User: A histidine at the start of a helical stretch sits in the middle of this site, within reach of two helices of a 90-residue minibinder. The target is a GIY-YIG domain-containing protein from Clostridiaceae, possibly just one domain of it.

Target sequence: MSRVVYYHKNFKVLKVGFTDYVVVRKHQSSYSQHSHLKSLHGAINLIKLIDSGRLPESDYLKESARRILKEKEFYSLKPA

Starting binder: MSKAEEYQEATESFYYFVQNPEKAKKLSEESKKKLKIIKSKLSILSGYLNELWAGKEKDKKLRKKYKKVKNEVIEVYKEIREELLRVINQ

Folding the sequences together gives this model.
């Protein structure tokens, strides 16, 4: 069972387990392919990085960004 | 409770009050002050995360700094935990 624990613009953070968080787009209904983060602060930091126009260098976090962004948005981001 | 669990609770409690400012107004001045301290330390942690995520994931000195400030958040949170949880659960 998941619940929304944070909202920011077009993004929200779901708590999907005890120390398990997923960033999704506000109206996304599925997160099975999204990267899981161990802390809420980390999930929020990912949102802030994307919102500032940056991609993390980690392939794991880049894949999460691919799943939460529209194609055009994703390709507009710059390396962190 | 593990350190990971304490940090999870501390950050969820902090962000609850960020997202619910009307509840934050019910807190004592001590708790409000300590939440500002936690905010400052989370800002420092954000900076460390950005460095780690920019290719410094294996920098042991950086990871040690990150862990130290993370533990400081936990310790400040413990000082105000009971009031925060009481207000959250009202």

How do the two fit together?

Expert: The binder's first helix lies against the target's strands and loops, while its third follows the target helix carrying His41 and Asn45. All structures and binding outcomes here are computed, not measured.

User: What's the predicted verdict on glutamate in place of the binder's Tyr15?

Expert: Unfavorable: much weaker predicted binding than the starting design. Tyr15, on the first helix, rests against the target's Tyr6, Leu40, His41 and Ile44. With glutamate, the binder has no reliable placement, probably because a charged group suits this largely nonpolar patch poorly.

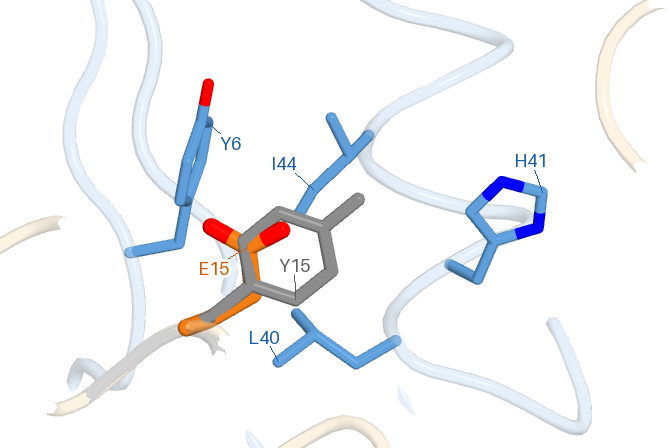
Glutamate (orange, new) in place of Tyr15 (gray, old), with target Tyr6, Leu40, His41 and Ile44 in blue. Here and below, any dashes link polar atoms that lie close in one sampled model; the description keeps to bonds found in a majority of the models.

User: With asparagine in place of Gln8 and serine in place of Lys39, would binding suffer?

Expert: No, it is predicted to improve, and this design becomes the running best. On the first helix, Gln8 lies against target Thr19 and Tyr21. The shorter Asn8 meets target Tyr21 and Ser39 and hydrogen-bonds to the backbone of Lys38. Binder Tyr7 also gains contact with target His41, and binder Trp53 with target Leu37. Binder position 39, on the third helix, has no lasting contact either way. The new hydrogen bond is a plausible cause, but the two swaps cannot be separated.

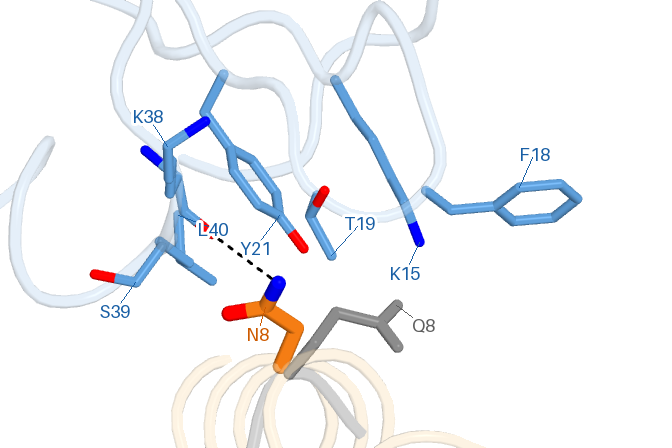
Asparagine in place of Gln8, near target Thr19, Tyr21, Lys38 and Ser39.

User: Does asparagine in place of Leu42 make the binder stick better?

Expert: No, predicted binding gets worse. This third-helix position keeps its backbone hydrogen bond to target His41 but stops packing against it, and binder Tyr7 and Tyr15 lose contacts too. A small polar amide seems a poor substitute for leucine's nonpolar surface beside the ring.

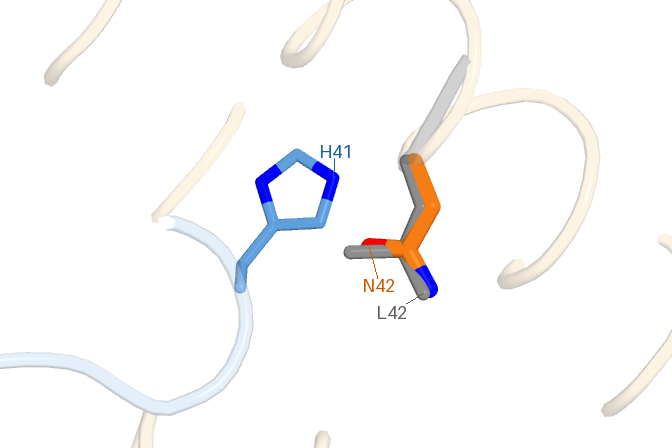
Asparagine in place of Leu42, beside target His41.

User: Classify proline in place of the binder's Ser40: enhancing, neutral or detrimental?

Expert: Enhancing, by prediction, so Pro40 joins Asn8 and Ser39 in the running best. Neither serine nor proline steadily touches the target from this third-helix position. Elsewhere, binder Asn8 gains a hydrogen bond to the backbone of target Leu40, while binder Tyr15 loses contact with that leucine and Ser46 loses its bond to target His41. Proline may adjust the helix, but the contacts do not really explain the gain.

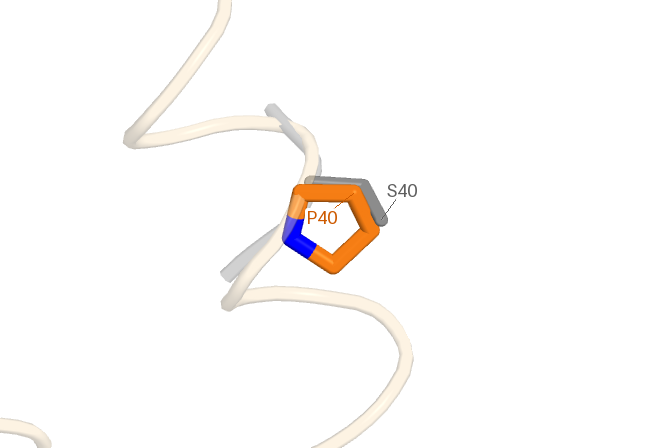
Proline in place of Ser40, with no target residue close enough to draw.

User: Is a design with tyrosine in place of Thr11 and tryptophan in place of Tyr15 favorable or unfavorable?

Expert: Strongly unfavorable in the prediction. In the running best, Thr11 only grazes target Leu40 and His41, and Tyr15, a helical turn away, sits against target Tyr6, His41 and Ile44. With both enlarged, no dependable complex emerges. Crowding is a reasonable guess, though either swap could be responsible.

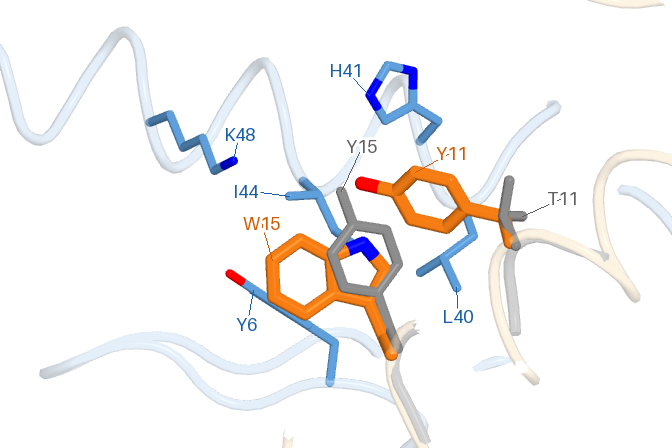
Tyrosine in place of Thr11 and tryptophan in place of Tyr15, laid onto the earlier pose near target Tyr6, Leu40, His41 and Ile44.

User: Is binding diminished with threonine in place of Glu12?

Expert: Yes, modelled binding is diminished. From the first helix, Glu12 forms salt bridges with target Arg3 and Lys15, hydrogen-bonds to Tyr21 and leans on Leu40. Threonine merely brushes the last two, and apparently lacks the reach and charge to engage the basic pair.

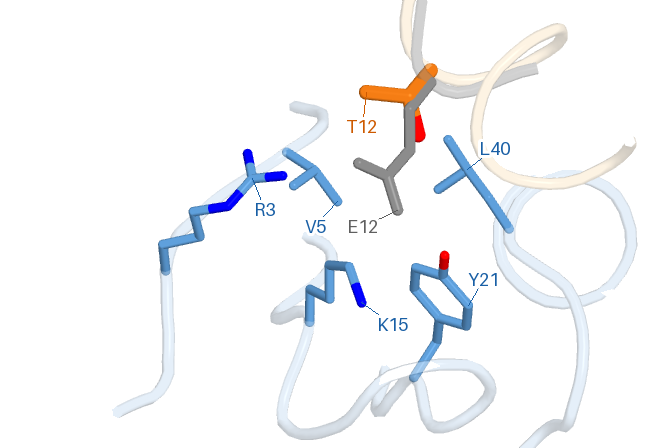
Threonine in place of Glu12, with target Arg3, Lys15, Tyr21 and Leu40.

User: What's the verdict on asparagine in place of Ser46?

Expert: Unfavorable: binding is expected to be far weaker. Ser46, on the third helix, hydrogen-bonds to target Asn45, whereas asparagine makes only glancing contact with Asn45 and His41. Binder Asn8 also loses its bonds to the backbone of target Phe18 and Leu40. The spot may be too tight for a larger side chain, even a polar one.

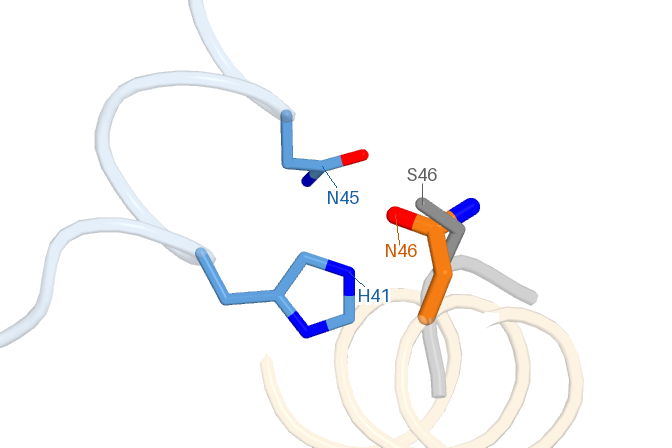
Asparagine in place of Ser46, with target His41 and Asn45.

User: If the binder had serine in place of Tyr7 and phenylalanine in place of Asn8, would binding suffer?

Expert: Yes, it is predicted to suffer badly. Binder Tyr7 covers target Ser39 and His41 and hydrogen-bonds to the histidine, while Asn8 bonds to the target backbone at Phe18, Lys38 and Leu40. The new design cannot be placed with confidence. Serine gives up a ring and phenylalanine's side chain cannot make those bonds, so both may contribute.

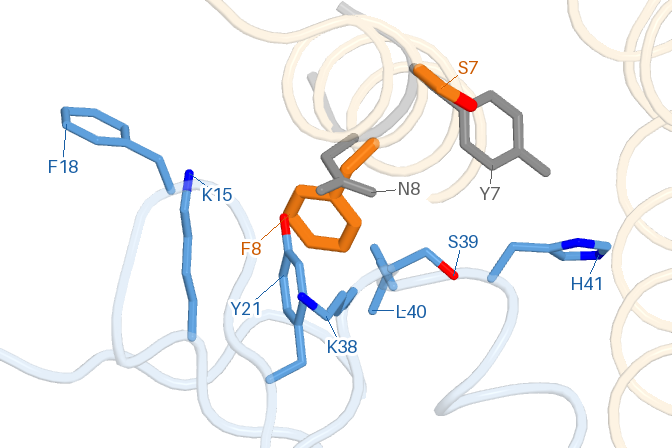
Serine in place of Tyr7 and phenylalanine in place of Asn8, overlaid on the earlier pose with target Phe18, Lys38, Ser39, Leu40 and His41.

User: Does isoleucine in place of the binder's Leu49 give a better grip?

Expert: No, computed binding is worse. Leucine meets target Asn45 from the third helix, and isoleucine keeps that contact and adds His41. However, binder Tyr7, Tyr15 and Trp53 lose touch with target Ser39, His41 and Pro56, respectively. Branching nearer the backbone may change how the whole binder sits.

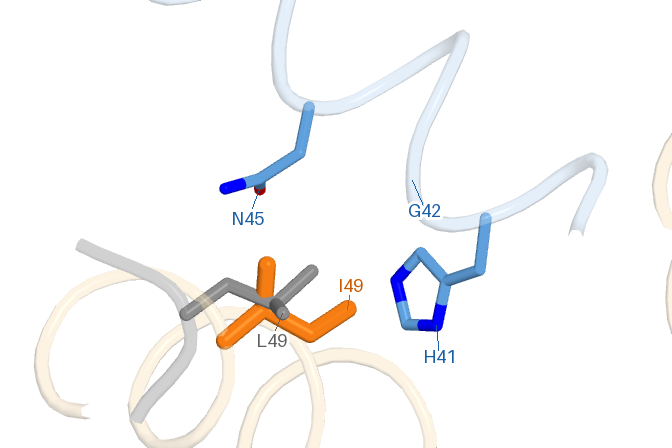
Isoleucine in place of Leu49, with target His41, Gly42 and Asn45.

User: How would you classify isoleucine in place of Asn8?

Expert: Detrimental to predicted affinity. Asparagine's hydrogen bonds to the target backbone disappear, and isoleucine rests only on target Thr19. Binder Tyr7 loses its packing, although Tyr15 and Ser46 regain earlier contacts. This suggests that the target's exposed backbone prefers an amide to a hydrocarbon of similar size.

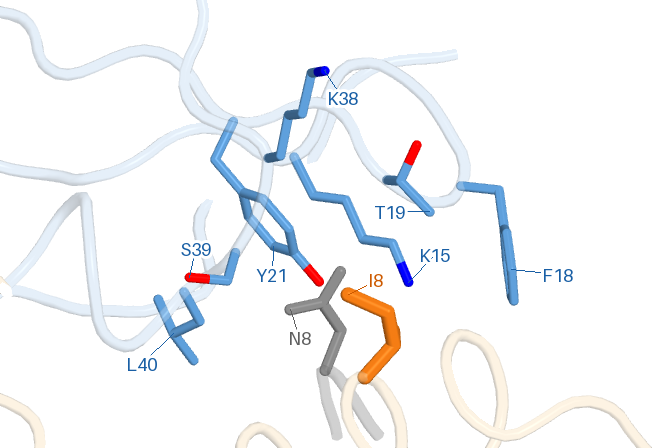
Isoleucine in place of Asn8, near target Phe18, Thr19, Lys38 and Leu40.

User: State whether glutamate in place of Trp53 is favorable or unfavorable.

Expert: Unfavorable, with a large predicted loss. Trp53, on the third helix, nestles among the target's Gly42, Asn45, Leu46, Leu49, Pro56 and Leu61, and its backbone bonds to that of target Glu57. Glutamate retains only the Leu61 contact, and binder Tyr7 and Asn8 lose contacts as well. This mostly hydrophobic pocket probably needs a broad, uncharged side chain.

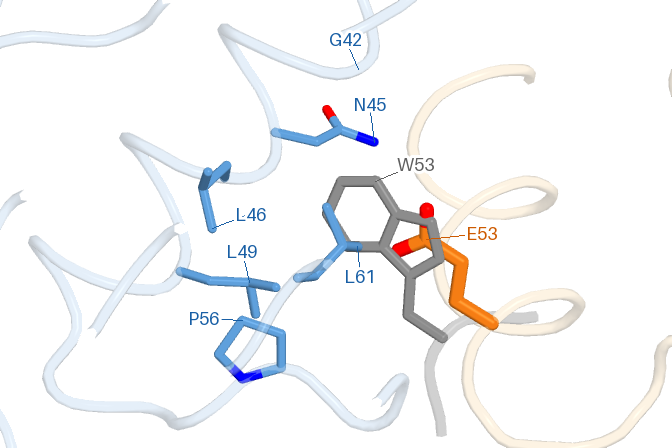
Glutamate in place of Trp53, among target Gly42, Asn45, Leu46, Leu49, Pro56 and Leu61.

User: Is binding diminished in the design with arginine in place of Glu12?

Expert: Yes, the prediction has it diminished. The salt bridges to target Arg3 and Lys15 and the bond to Tyr21 vanish, leaving contact with Leu40. The binder shifts, and its Asn8 and Tyr15 shed contacts. As with threonine, losing the negative charge is the likely cost, perhaps with added repulsion here.

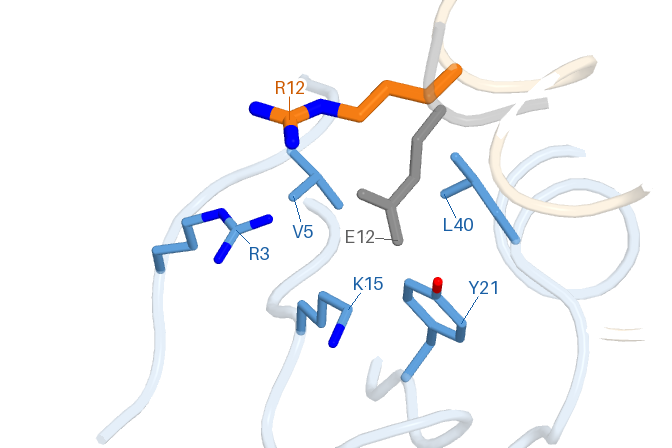
Arginine in place of Glu12, with target Arg3, Lys15, Tyr21 and Leu40.

User: What's the verdict on a binder with lysine in place of both Leu42 and Glu57?

Expert: Unfavorable: far weaker modelled binding. Leu42 lies against target His41, while binder Glu57, in a loop, scarcely reaches target Ser58. With the lysines, no trustworthy arrangement is found. Disturbing the histidine contact would fit the earlier asparagine result, but the charge reversal in the loop could also matter.

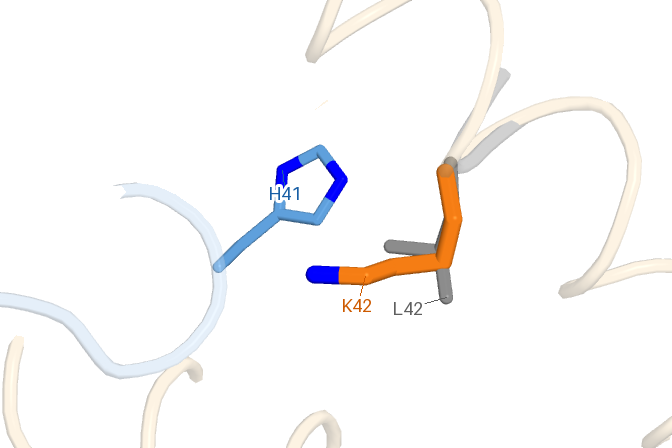
Lysine in place of Leu42, superimposed on the earlier pose beside target His41.

User: Does glutamate in place of both Asn8 and Thr11 help the binder stick?

Expert: No, it makes predicted binding much worse. Glu8 trades asparagine's backbone bonds for a salt bridge to target Lys15 and hydrogen bonds to Tyr21 and the Thr19 backbone. Glu11 sits more firmly than threonine on target Leu40 and His41, bonding to the latter's backbone. Meanwhile, binder Tyr7, Tyr15 and Leu49 lose contact with target Ser39, His41 and Asn45, respectively. The new contacts look attractive, but may not repay the cost of partly burying the charges.

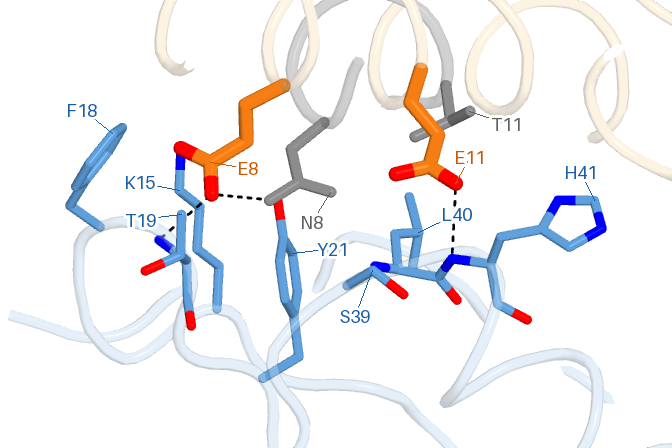
Glutamate in place of Asn8 and Thr11, with target Lys15, Thr19, Tyr21, Leu40 and His41.

User: Is alanine in place of Tyr15 enhancing, neutral or detrimental?

Expert: Detrimental, as computed. The ring's packing against target Tyr6, His41 and Ile44 gives way to faint contact with Val5, Tyr6 and Leu40. The loss is milder than with glutamate in the starting design, suggesting that leaving this patch uncovered costs less than putting a charge on it.

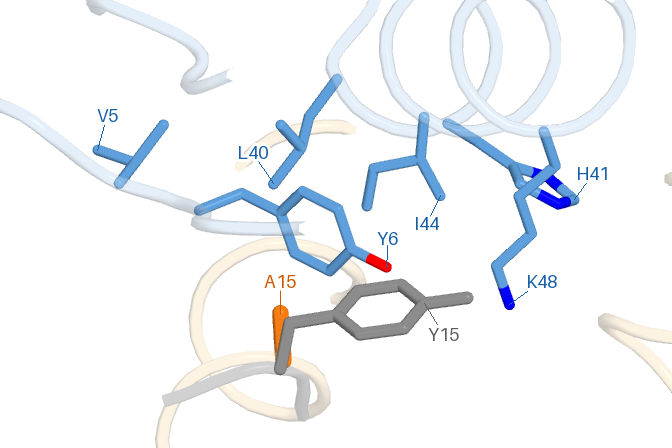
Alanine in place of Tyr15, with target Val5, Tyr6, Leu40, His41 and Ile44.

User: Is valine in place of Thr11 favorable or unfavorable?

Expert: Favorable in the prediction, and Val11 enters the running best. Where threonine only skims target Leu40 and His41, valine settles against both. Binder Glu12 gains contact with target Val5 and Tyr15 bonds to target Lys48, though binder Tyr7 and Asn8 give up some contacts. Exchanging a hydroxyl for a methyl keeps the shape and probably suits the neighboring leucine better.

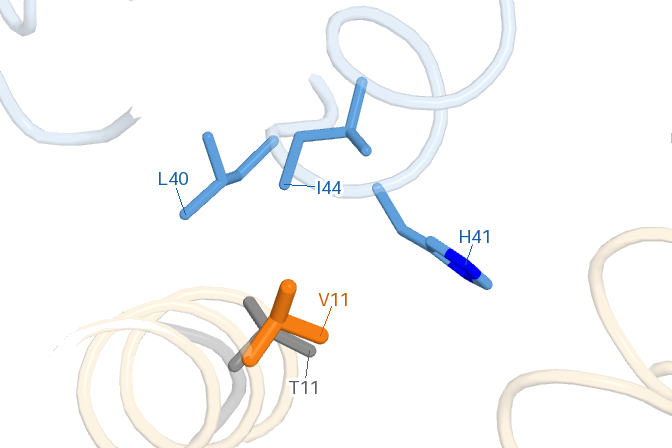
Valine in place of Thr11, with target Leu40, His41 and Ile44.

User: Is binding diminished with phenylalanine in place of Asn8 and tyrosine in place of Ser46?

Expert: Yes, it is expected to fall sharply. In the running best, Asn8 bonds to the backbone of target Lys38 and Leu40, and Ser46 to target Asn45. With rings at both positions, the binder's placement is uncertain. Each position has already fared worse without its small polar residue, but this design cannot apportion the loss.

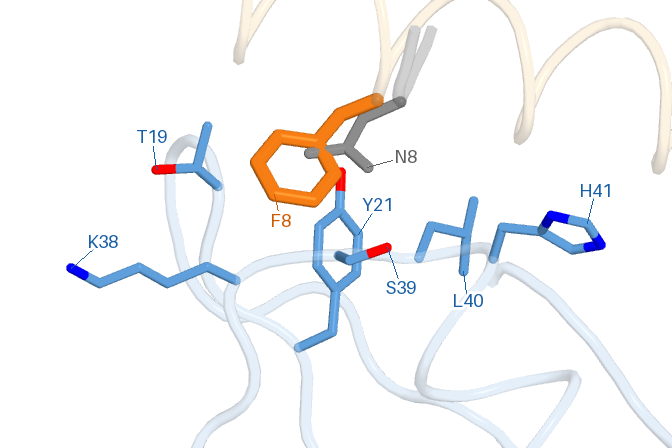
Phenylalanine in place of Asn8, laid onto the earlier pose near target Tyr21, Lys38, Ser39 and Leu40.

User: Which design is best overall?

Expert: The one with asparagine in place of Gln8, valine in place of Thr11, serine in place of Lys39 and proline in place of Ser40. It is predicted to bind far better than the start, with a confidently modelled interface.

Final binder: MSKAEEYNEAVESFYYFVQNPEKAKKLSEESKKKLKIISPKLSILSGYLNELWAGKEKDKKLRKKYKKVKNEVIEVYKEIREELLRVINQ

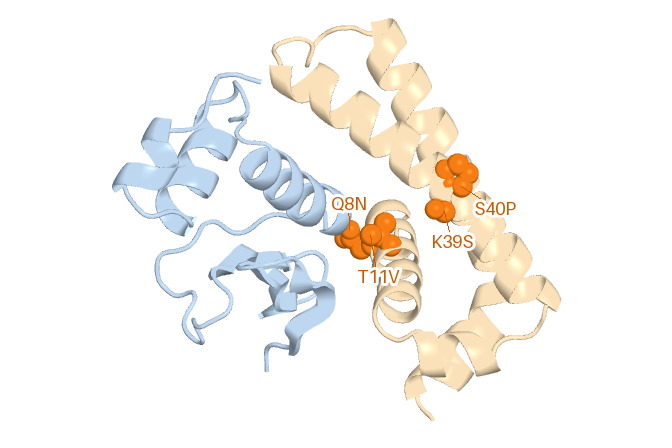
The whole final complex, with the target pale blue, the binder pale orange and side chains that differ from the start as orange spheres.

User: What does this target want from a binder?

Expert: On the first helix, the predictions favor a short amide at position 8 for the target's backbone, a compact nonpolar residue at 11 for target Leu40 and His41, glutamate at 12 for target Arg3, and tyrosine at 15 over target Tyr6 and Ile44. On the third, they favor leucine at 42 against target His41, serine at 46 and leucine at 49 beside target Asn45, and tryptophan at 53 in the hydrophobic pocket.

Binder Tyr7, Gln19 and Asn50 also make contacts, though none is tested alone, and Pro40 helps in the predictions without touching the target. The predictions argue against charges at 15 or 53, losing the acid at 12, larger replacements for the small hydrogen-bonding residues at 8 and 46, and enlarging 11 and 15 together.